# Fitting a nanobody to a sigma 54 modulation protein

How does a binder grip a surface where greasy side chains, exposed backbone and acidic groups lie side by side? It must bury the nonpolar parts without stripping water from polar groups that then find no partner. The site considered here, on the sigma 54 modulation protein / S30EA ribosomal protein from Tautonia, poses this problem.

Target sequence: MRVVVRGVGVVVDRAIREHAGRRVGSALGRFGPRLGRVTLRLSIDGGSAVPGVRCGVTLGMPDGSVGVEDSGDEAFEAISRAVDRAGRALGREVDRRRAAI

Starting nanobody: QVQLQESGGGSVQAGGSLRLSCVASGSISSIKSMDWYRQAPGKQRELVAGIFRDGLRYYGDFVKGRFTISRDNAKNTVYLQMDSLKPEDTAVYYCAAAVVGSGGRREDYWGHGTQVTVSS

Co-folded model of the target and the binder:
């Protein structure tokens, strides 16, 4: 499992990248054998004078991908929410495939 | 309540540099981001740069690498280093802070502004 963090219109520093890596490991580590590349994209959320942060997560697998996004008042919150949503989405997909047996 | 005070504005020749400072005081623990905006006479206020509490930074498209936002958390101060200044950068520069208030609502606080004048 490889974690990539990209900024779209934002500057992502090492502290944010390290946080993202820890969060992905904690929330998605149980799926590690299924995952190749996990890509997080950070951007500004909203059009008001005071923006929030949007985080898009793409989970790469040999047989497809799962994509989700979420937001927060800062990068750490947006990352945590999006990664947790990704784990739930992947868990439901795994359970669905197993139930078909 | 949050109070913001800008400083460091002034006059400079094109190609020069200025460093703006914004000090936050009051109920600062709820600040989620601090931002710089500018407004030239007859123009709309526009985003220059911003920095979130966790260090994520962003810039307006016109900045093109000429300005750098930074923060000193110990002093509750955000800086805007402005390099390669052009006459079109002439404006009043405002500091703003985003606060998540009661009930989770965002509230904006603004400073009084500091004048930046860039001459040919």
């Amino acid at each position: 499992m490889r974690v990539v963090v990209r900024g779209v219109g934002v500057v992502v520093d090492r502290a944010i990248r390290e946080h993202a890596g820890r969060r992905v490991g904690s929330a998605l580590g149980r799926f590690g054998p299924r995952l190749g590349r996990v890509t997080l994209r950070l951007s500004i959320d909203g059009g008001s004078a005071v923006p929030g942060v949007r985080c898009g997560v793409t989970l790469g697998m040999p047989d497809g991908s799962v994509g989700v996004e979420d937001s927060g008042d800062e990068a750490f919150e947006a990352i945590s929410r999006a990664v947790d949503r990704a784990g739930r989405a992947l868990g439901r997909e795994v359970d669905r495939r197993r139930a078909a047996i | 309540q949050v109070q913001l005070q800008e400083s460091g504005g002034g006059s400079v020749q094109a190609g020069g540099s200025l460093r703006l400072s914004c000090v936050a005081s009051g109920s600062i623990s709820s600040i989620k981001s601090m931002d710089w905006y500018r407004q030239a006479p007859g123009k709309q206020r526009e985003l220059v740069a911003g920095i979130f509490r966790d260090g994520l930074r962003y810039y307006g498209d016109f900045v093109k690498g000429r300005f750098t936002i930074s923060r000193d958390n110990a002093k509750n101060t955000v800086y805007l280093q402005m390099d390669s200044l052009k006459p079109e950068d002439t404006a009043v520069y405002y500091c703003a802070a985003a606060v998540v208030g009661s009930g989770g609502r965002r509230e904006d606080y603004w400073g009084h502004g500091t004048q930046v004048t860039v001459s040919s």

All structures and binding outcomes here are predictions, with no experimental measurements behind them. Residues are numbered sequentially along each chain, not by an antibody scheme. Each round makes one or more swaps in the current lead, the best binder so far, and is compared with it.

## Round 1: K32A+R106Y

In the binder, K32 of CDR1 rests against target D73, while R106 of CDR3 hydrogen-bonds to the backbone of target V50 and P51. The pair of swaps is predicted to be very harmful and is dropped.

No reliable bound structure emerges. Removing positive charges near an acidic patch is a plausible cause, though the two effects cannot be separated.

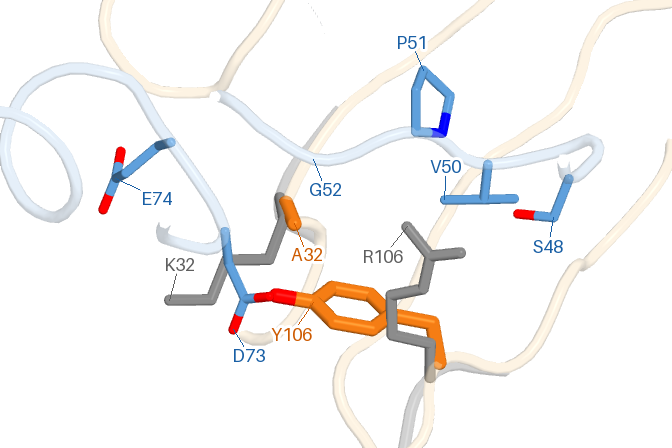
K32A+R106Y is laid onto the earlier pose near target V50, P51 and D73, with old side chains gray, new ones orange and target residues blue. Throughout, dashed lines are the polar contacts of just the one model drawn; the text goes by what most predictions agree on, which may be fewer bonds.

## Round 2: A98G

The methyl group of binder A98, in CDR3, meets target V50. Without it, the design scores below the current lead, so alanine stays.

Glycine only grazes V50. In this setting, the lost nonpolar contact or the added backbone flexibility may account for the cost.

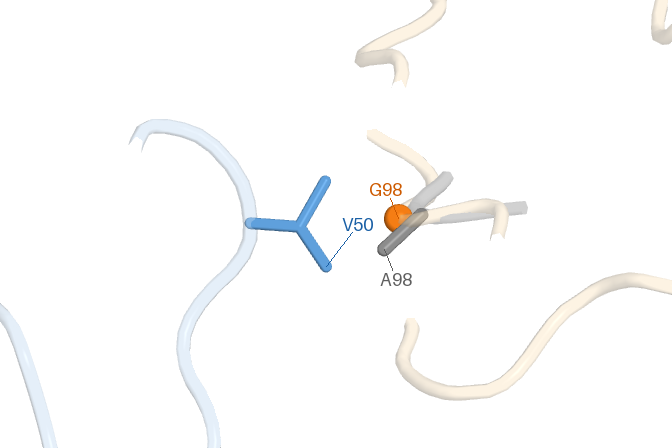
A98G is shown beside target V50.

## Round 3: F52L+L56G+Y58W

These CDR2 residues cover much of the site. Binder F52 lies against target I44, P51, G52, V53, D73 and E74; binder L56 against target V10, V12, I16, V53 and A75; and binder Y58 against target V10, I44 and P51. Predicted affinity decreases sharply, and the lead stands.

The variant cannot be placed with confidence. Shrinking two side chains while enlarging a neighbor probably spoils the hydrophobic fit.

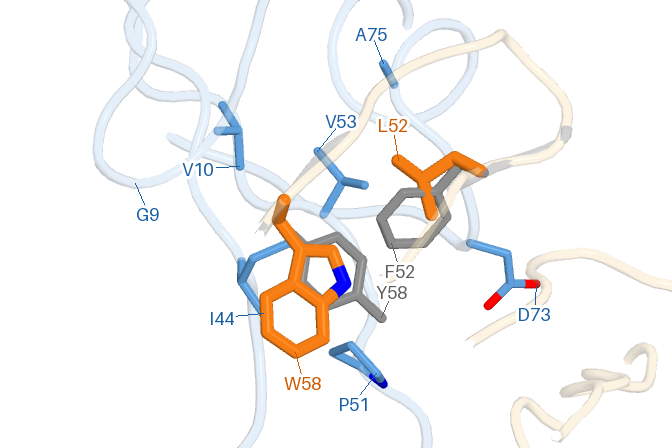
F52L and Y58W are overlaid on the earlier pose among target V10, I44, P51 and V53.

## Round 4: R57S+D108P

Binder R57, in CDR2, leans on target V11 and shares a backbone-to-backbone hydrogen bond with it. Binder D108, in CDR3, contacts target V50. Together the swaps are predicted to be highly beneficial, and the variant becomes the current lead.

S57 keeps the backbone bond, and P108 sits against V50. Proline may suit that valine better than a charged carboxylate does, and may stiffen the loop, but neither swap is tested alone. The gain comes even though binder Y37 loses its hydrogen bond to target A49, binder R53 its salt bridge to target E74, and binder Y58 its contact with target P51.

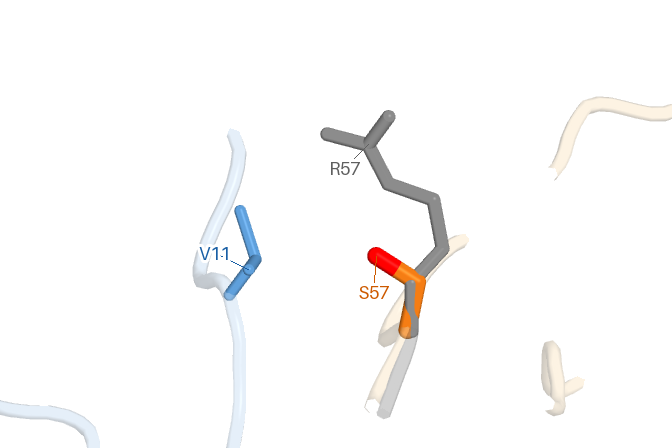
R57S is shown next to target V11.

## Round 5: G103S+R105K

Neither G103 nor R105, in the binder's CDR3, touches the target consistently. The swaps are predicted to be neutral and are not kept.

The new residues also make no lasting contact, which likely explains the result. Binder R106 gains a hydrogen bond to the backbone of target V50, with no evident benefit.

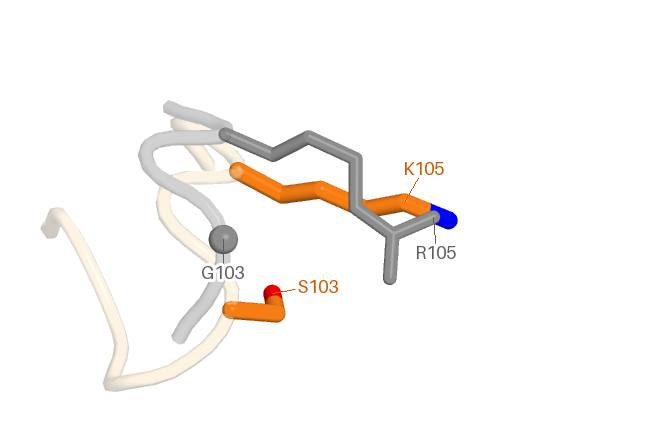
G103S+R105K is shown with no target residue near enough to draw.

## Round 6: D54M+S57I+R106L

Binder D54, in CDR2, nestles against target E74, A75 and F76, hydrogen-bonding to the backbone of A75 and F76. Binder S57 pairs with the backbone of target V11, and binder R106 now contacts target V50 and forms a salt bridge with target D73. The variant scores far below the current lead and is discarded.

M54 retains only contact with F76, L106 touches V50 and D73 without pairing charges, and I57 keeps the backbone bond while adding packing. Elsewhere, binder Y37 and Y59 gain hydrogen bonds, while binder K32 and F52 lose contacts. The added nonpolar surface seems a poor substitute for the polar interactions removed.

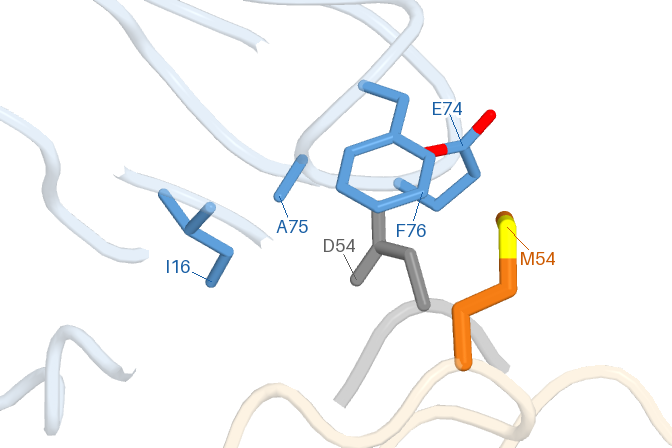
D54M is shown with target I16, E74, A75 and F76.

## Round 7: E107T

Binder E107, in CDR3, only brushes target V50. Threonine is predicted to be harmless but no improvement, so the lead is unchanged.

T107 is just as peripheral, suggesting that this side chain matters little. Binder R106 again picks up a hydrogen bond to the V50 backbone.

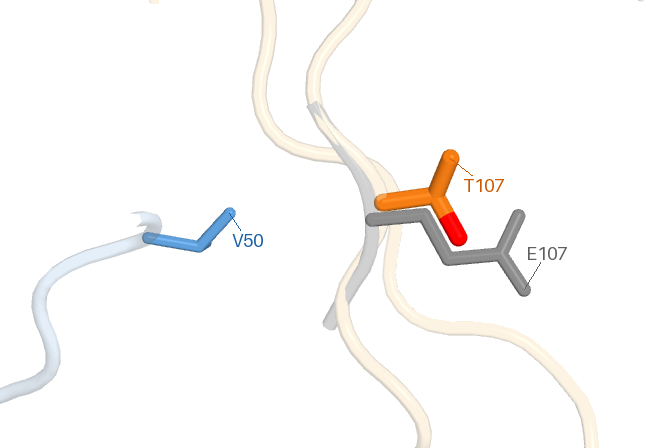
E107T is shown near target V50.

## Round 8: G55L+R106N

Binder G55, in CDR2, skims target V11, D13 and I16, while binder R106 engages target V50 and D73. These swaps are expected to hurt badly and are not adopted.

The prediction yields no dependable complex. Leucine may crowd the CDR2 turn or disfavor a shape that glycine allows, and asparagine cannot form a salt bridge.

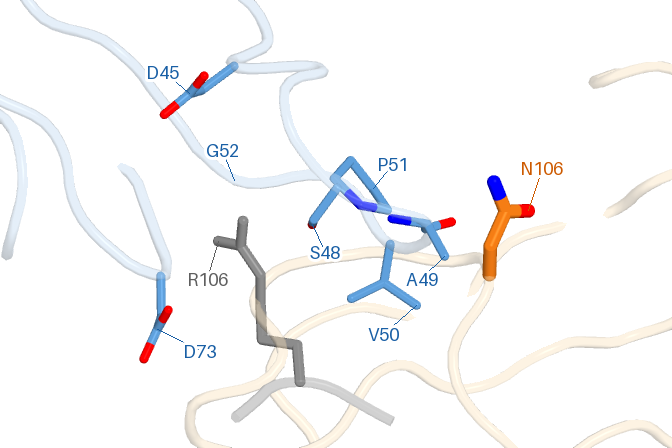
R106N is laid onto the earlier pose near target V50, P51 and D73.

## Round 9: Y58R

Binder Y58 lies against target V10 and I44. With arginine in its place, predicted affinity increases, making this the current lead.

R58 preserves those contacts, reaches target P51 and hydrogen-bonds to the backbone of target S48. Arginine probably suits this spot because its hydrocarbon stem can cover nonpolar residues while its tip donates to a backbone carbonyl.

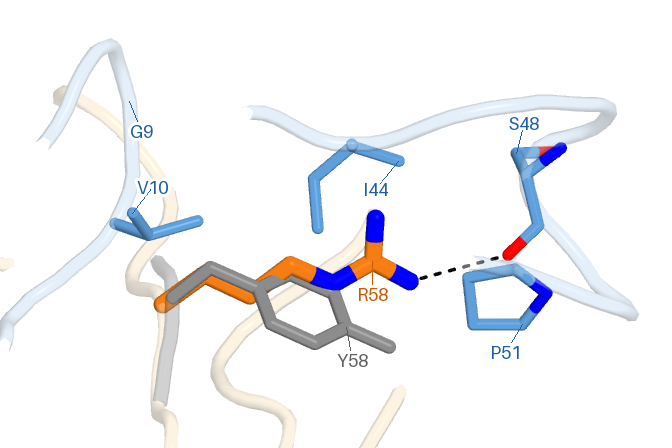
Y58R is shown among target V10, I44, S48 and P51.

## Round 10: D54W+P108Y

Binder D54 hydrogen-bonds to the backbone of target A75 and F76, and binder P108 rests on target V50. Introducing the two aromatics is predicted to be strongly deleterious, and the lead holds.

No trustworthy binding mode is found. Tryptophan cannot accept hydrogen bonds as aspartate does, and either ring may be too large for its space.

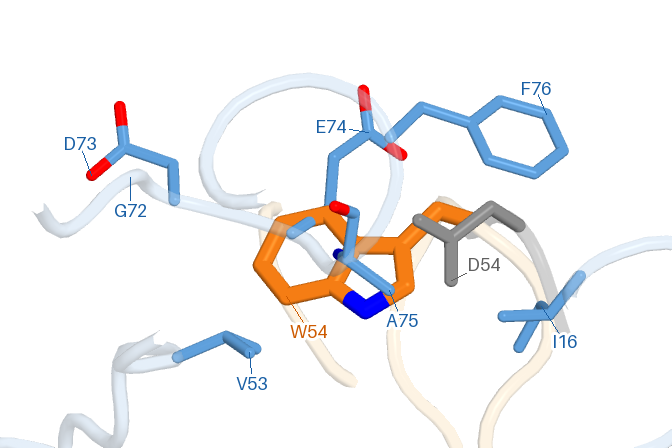
D54W is overlaid on the earlier pose beside target E74, A75 and F76.

## Round 11: R106N

Binder R106 lies along target V50 and pairs its charge with target D73. The asparagine variant scores below the current lead, so arginine remains.

N106 hardly reaches V50, and binder P108 shifts from V50 to target A49. Binder K32 takes up a salt bridge with D73 and a hydrogen bond to the backbone of target P51, apparently without making up for arginine's length and charge. The loss is milder than in round 8, hinting that G55L added to the damage there, although the leads differ.

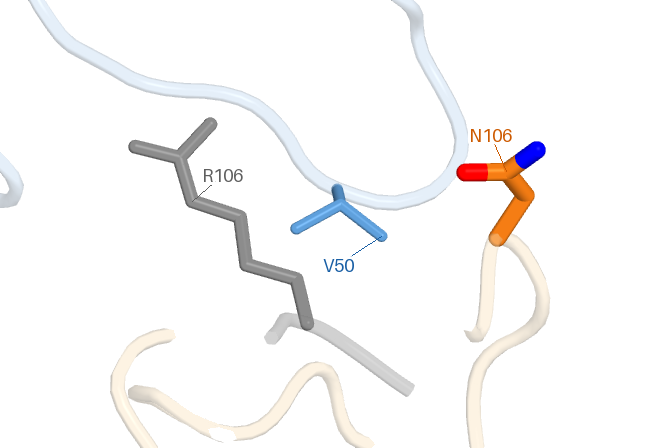
R106N is shown by target V50, with the old binder laid onto the new pose.

## Round 12: S33A+D54G

Binder S33, in CDR1, lightly touches target P51, while binder D54 holds the backbone of target A75 and F76. Predicted affinity decreases steeply, and both swaps are dropped.

A33 has no persistent contact, and G54 loses the hydrogen bonds, leaving only glancing contacts. Binder F52, L56 and R58 also shed some packing, though L56 gains target L42. Every replacement of D54 has fared poorly, always alongside other swaps. A likely reading is that its carboxylate caps the backbone NH groups at the start of a target helix, outweighing repulsion from target E74.

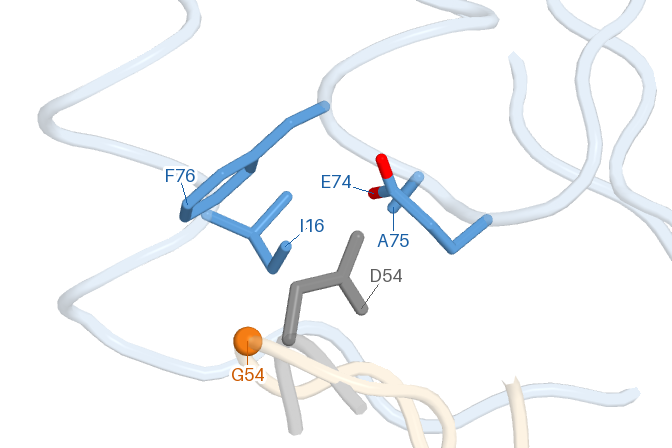
D54G is shown with target I16, E74, A75 and F76.

## Round 13: I28T+V99T+S102P

Binder I28 in CDR1, and V99 and S102 in CDR3, have no regular partner on the target. The combination is predicted to be neutral and is left behind.

T99 just reaches target V50, the other two remain unengaged, and binder F52 loses contact with target D73. Positions off the interface again appear tolerant.

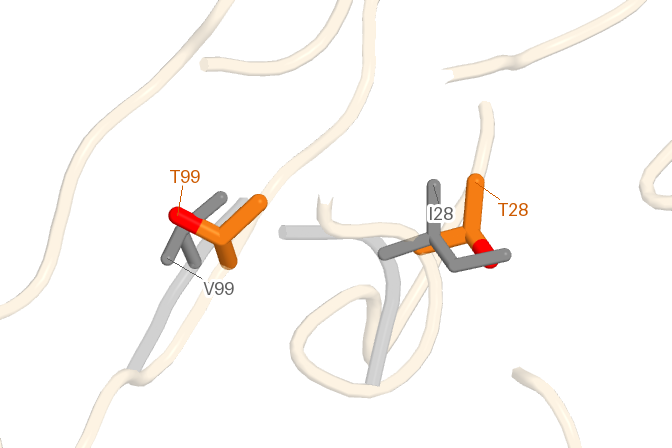
I28T and V99T are shown with no target residue within drawing range.

## Round 14: F52P+R53N

The ring of binder F52 sits among target I44, P51, G52, V53, D73 and E74, whereas binder R53 only grazes E74. The swaps are expected to hurt severely, leaving the lead in place.

The bound arrangement is too uncertain to read. Proline is the likelier culprit, since it removes a broad packing surface and constrains the backbone, but R53N may contribute.

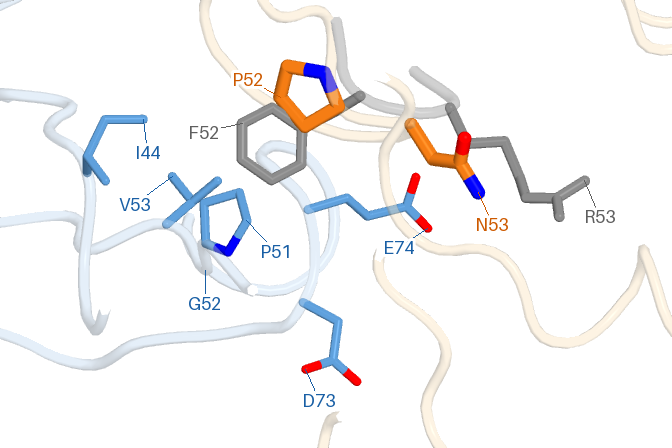
F52P+R53N is laid onto the earlier pose near target I44, P51, V53 and E74.

## Round 15: G55R+Y59N+A98L

In CDR2, binder G55 skims target D13 and I16, and binder Y59 covers target V11. Binder A98 meets target V50. This set is predicted to be very harmful and is rejected.

With no credible complex, contacts cannot explain the result. Crowding at binder positions 55 or 98 and loss of the aromatic cover over V11 are all possible.

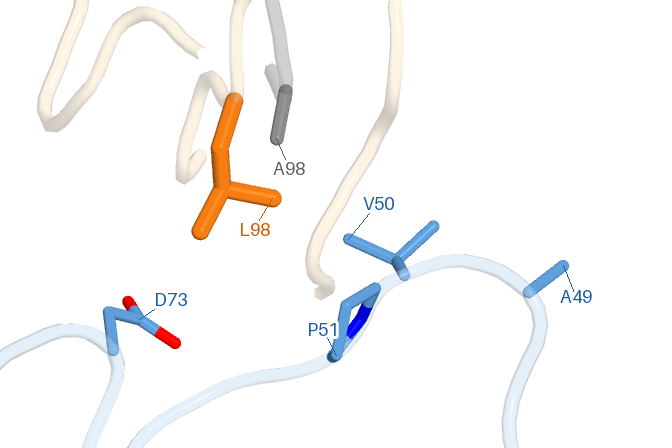
A98L is shown with target A49, V50, P51 and D73.

## Round 16: S33I+A98G+V99T

Binder S33 brushes target P51, binder A98 contacts target V50, and binder V99 has no steady partner. The trio is predicted to be helpful and becomes the current lead.

I33 now presses against P51, while G98 and T99 touch V50 lightly. Binder R106 gains a hydrogen bond to the P51 backbone, and binder R58 loses contact with that proline. Since A98G alone was unfavorable and V99T belonged to a neutral set, isoleucine's nonpolar contact is a tempting explanation. Glycine might also make room for it, however, and no variant separates these effects.

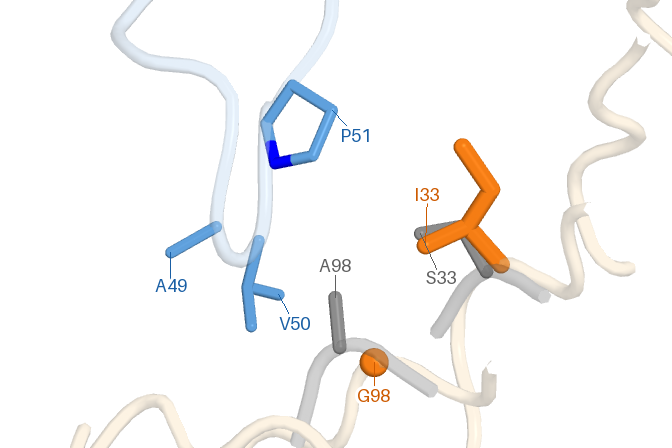
S33I and A98G are shown beside target A49, V50 and P51.

## Round 17: R53Y+R58H

Binder R53 makes marginal contact with target E74, and binder R58 lies against target I44. The variant scores far below the current lead and is set aside.

The nanobody is modelled in a different position, where its Y53 grazes target D63 and its H58 contacts target V94 and hydrogen-bonds to target R98. Losing both arginines may weaken attraction to the original, partly acidic site. New contacts on another surface are no evidence of a better fit.

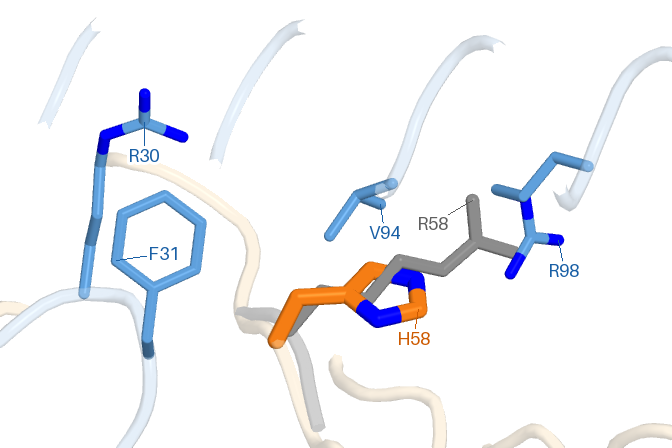
R58H is shown near target R30, F31, V94 and R98, with the old binder laid onto the new pose.

## What this target wants from a binder

The best design is the lead from round 16. It carries S33I+R57S+Y58R+A98G+V99T+D108P, scores far above the start and has a confidently predicted interface.

Final sequence: QVQLQESGGGSVQAGGSLRLSCVASGSISSIKIMDWYRQAPGKQRELVAGIFRDGLSRYGDFVKGRFTISRDNAKNTVYLQMDSLKPEDTAVYYCAAGTVGSGGRREPYWGHGTQVTVSS

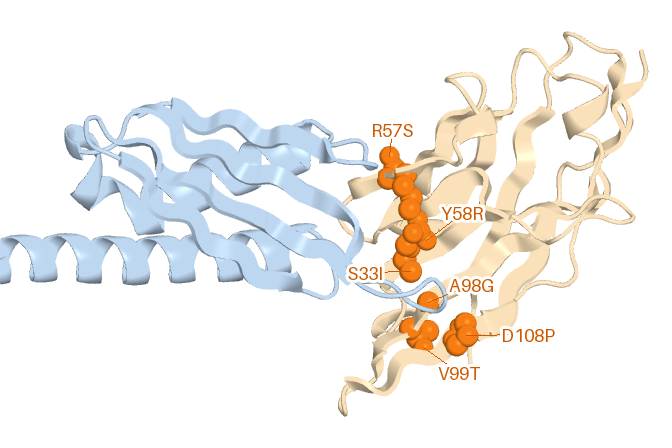
The final complex is shown with the target pale blue, the binder pale orange and side chains that differ from the start as orange spheres.

The predictions favor a CDR2 that carries most of the interface. Aromatic F52 and aliphatic L56 cover the target's hydrophobic patch, D54 accepts hydrogen bonds from the backbone of target A75 and F76, and Y59 covers target V11. These residues and G55 were changed only in combinations, so their individual importance is inferred. Binder position 57 appears to need mainly its backbone, while position 58 favors arginine over tyrosine.

Around target V50 and P51, the predictions favor moderately sized nonpolar residues, with isoleucine at binder position 33 and proline at 108. Binder position 98 stays small, and glycine is favored there only in the company of I33 and T99. Position 106 favors a long, positive side chain that can lie along this target loop and reach D73, which binder K32 and V100 also contact.

The changes to avoid are those common to the poorly predicted designs: shrinking the CDR2 hydrophobic core, replacing D54 merely because a like charge is nearby, adding bulk at binder positions 55 or 98, and removing the charge at 106. Swaps at the outlying binder positions 28, 102, 103, 105 and 107 are expected to make little difference.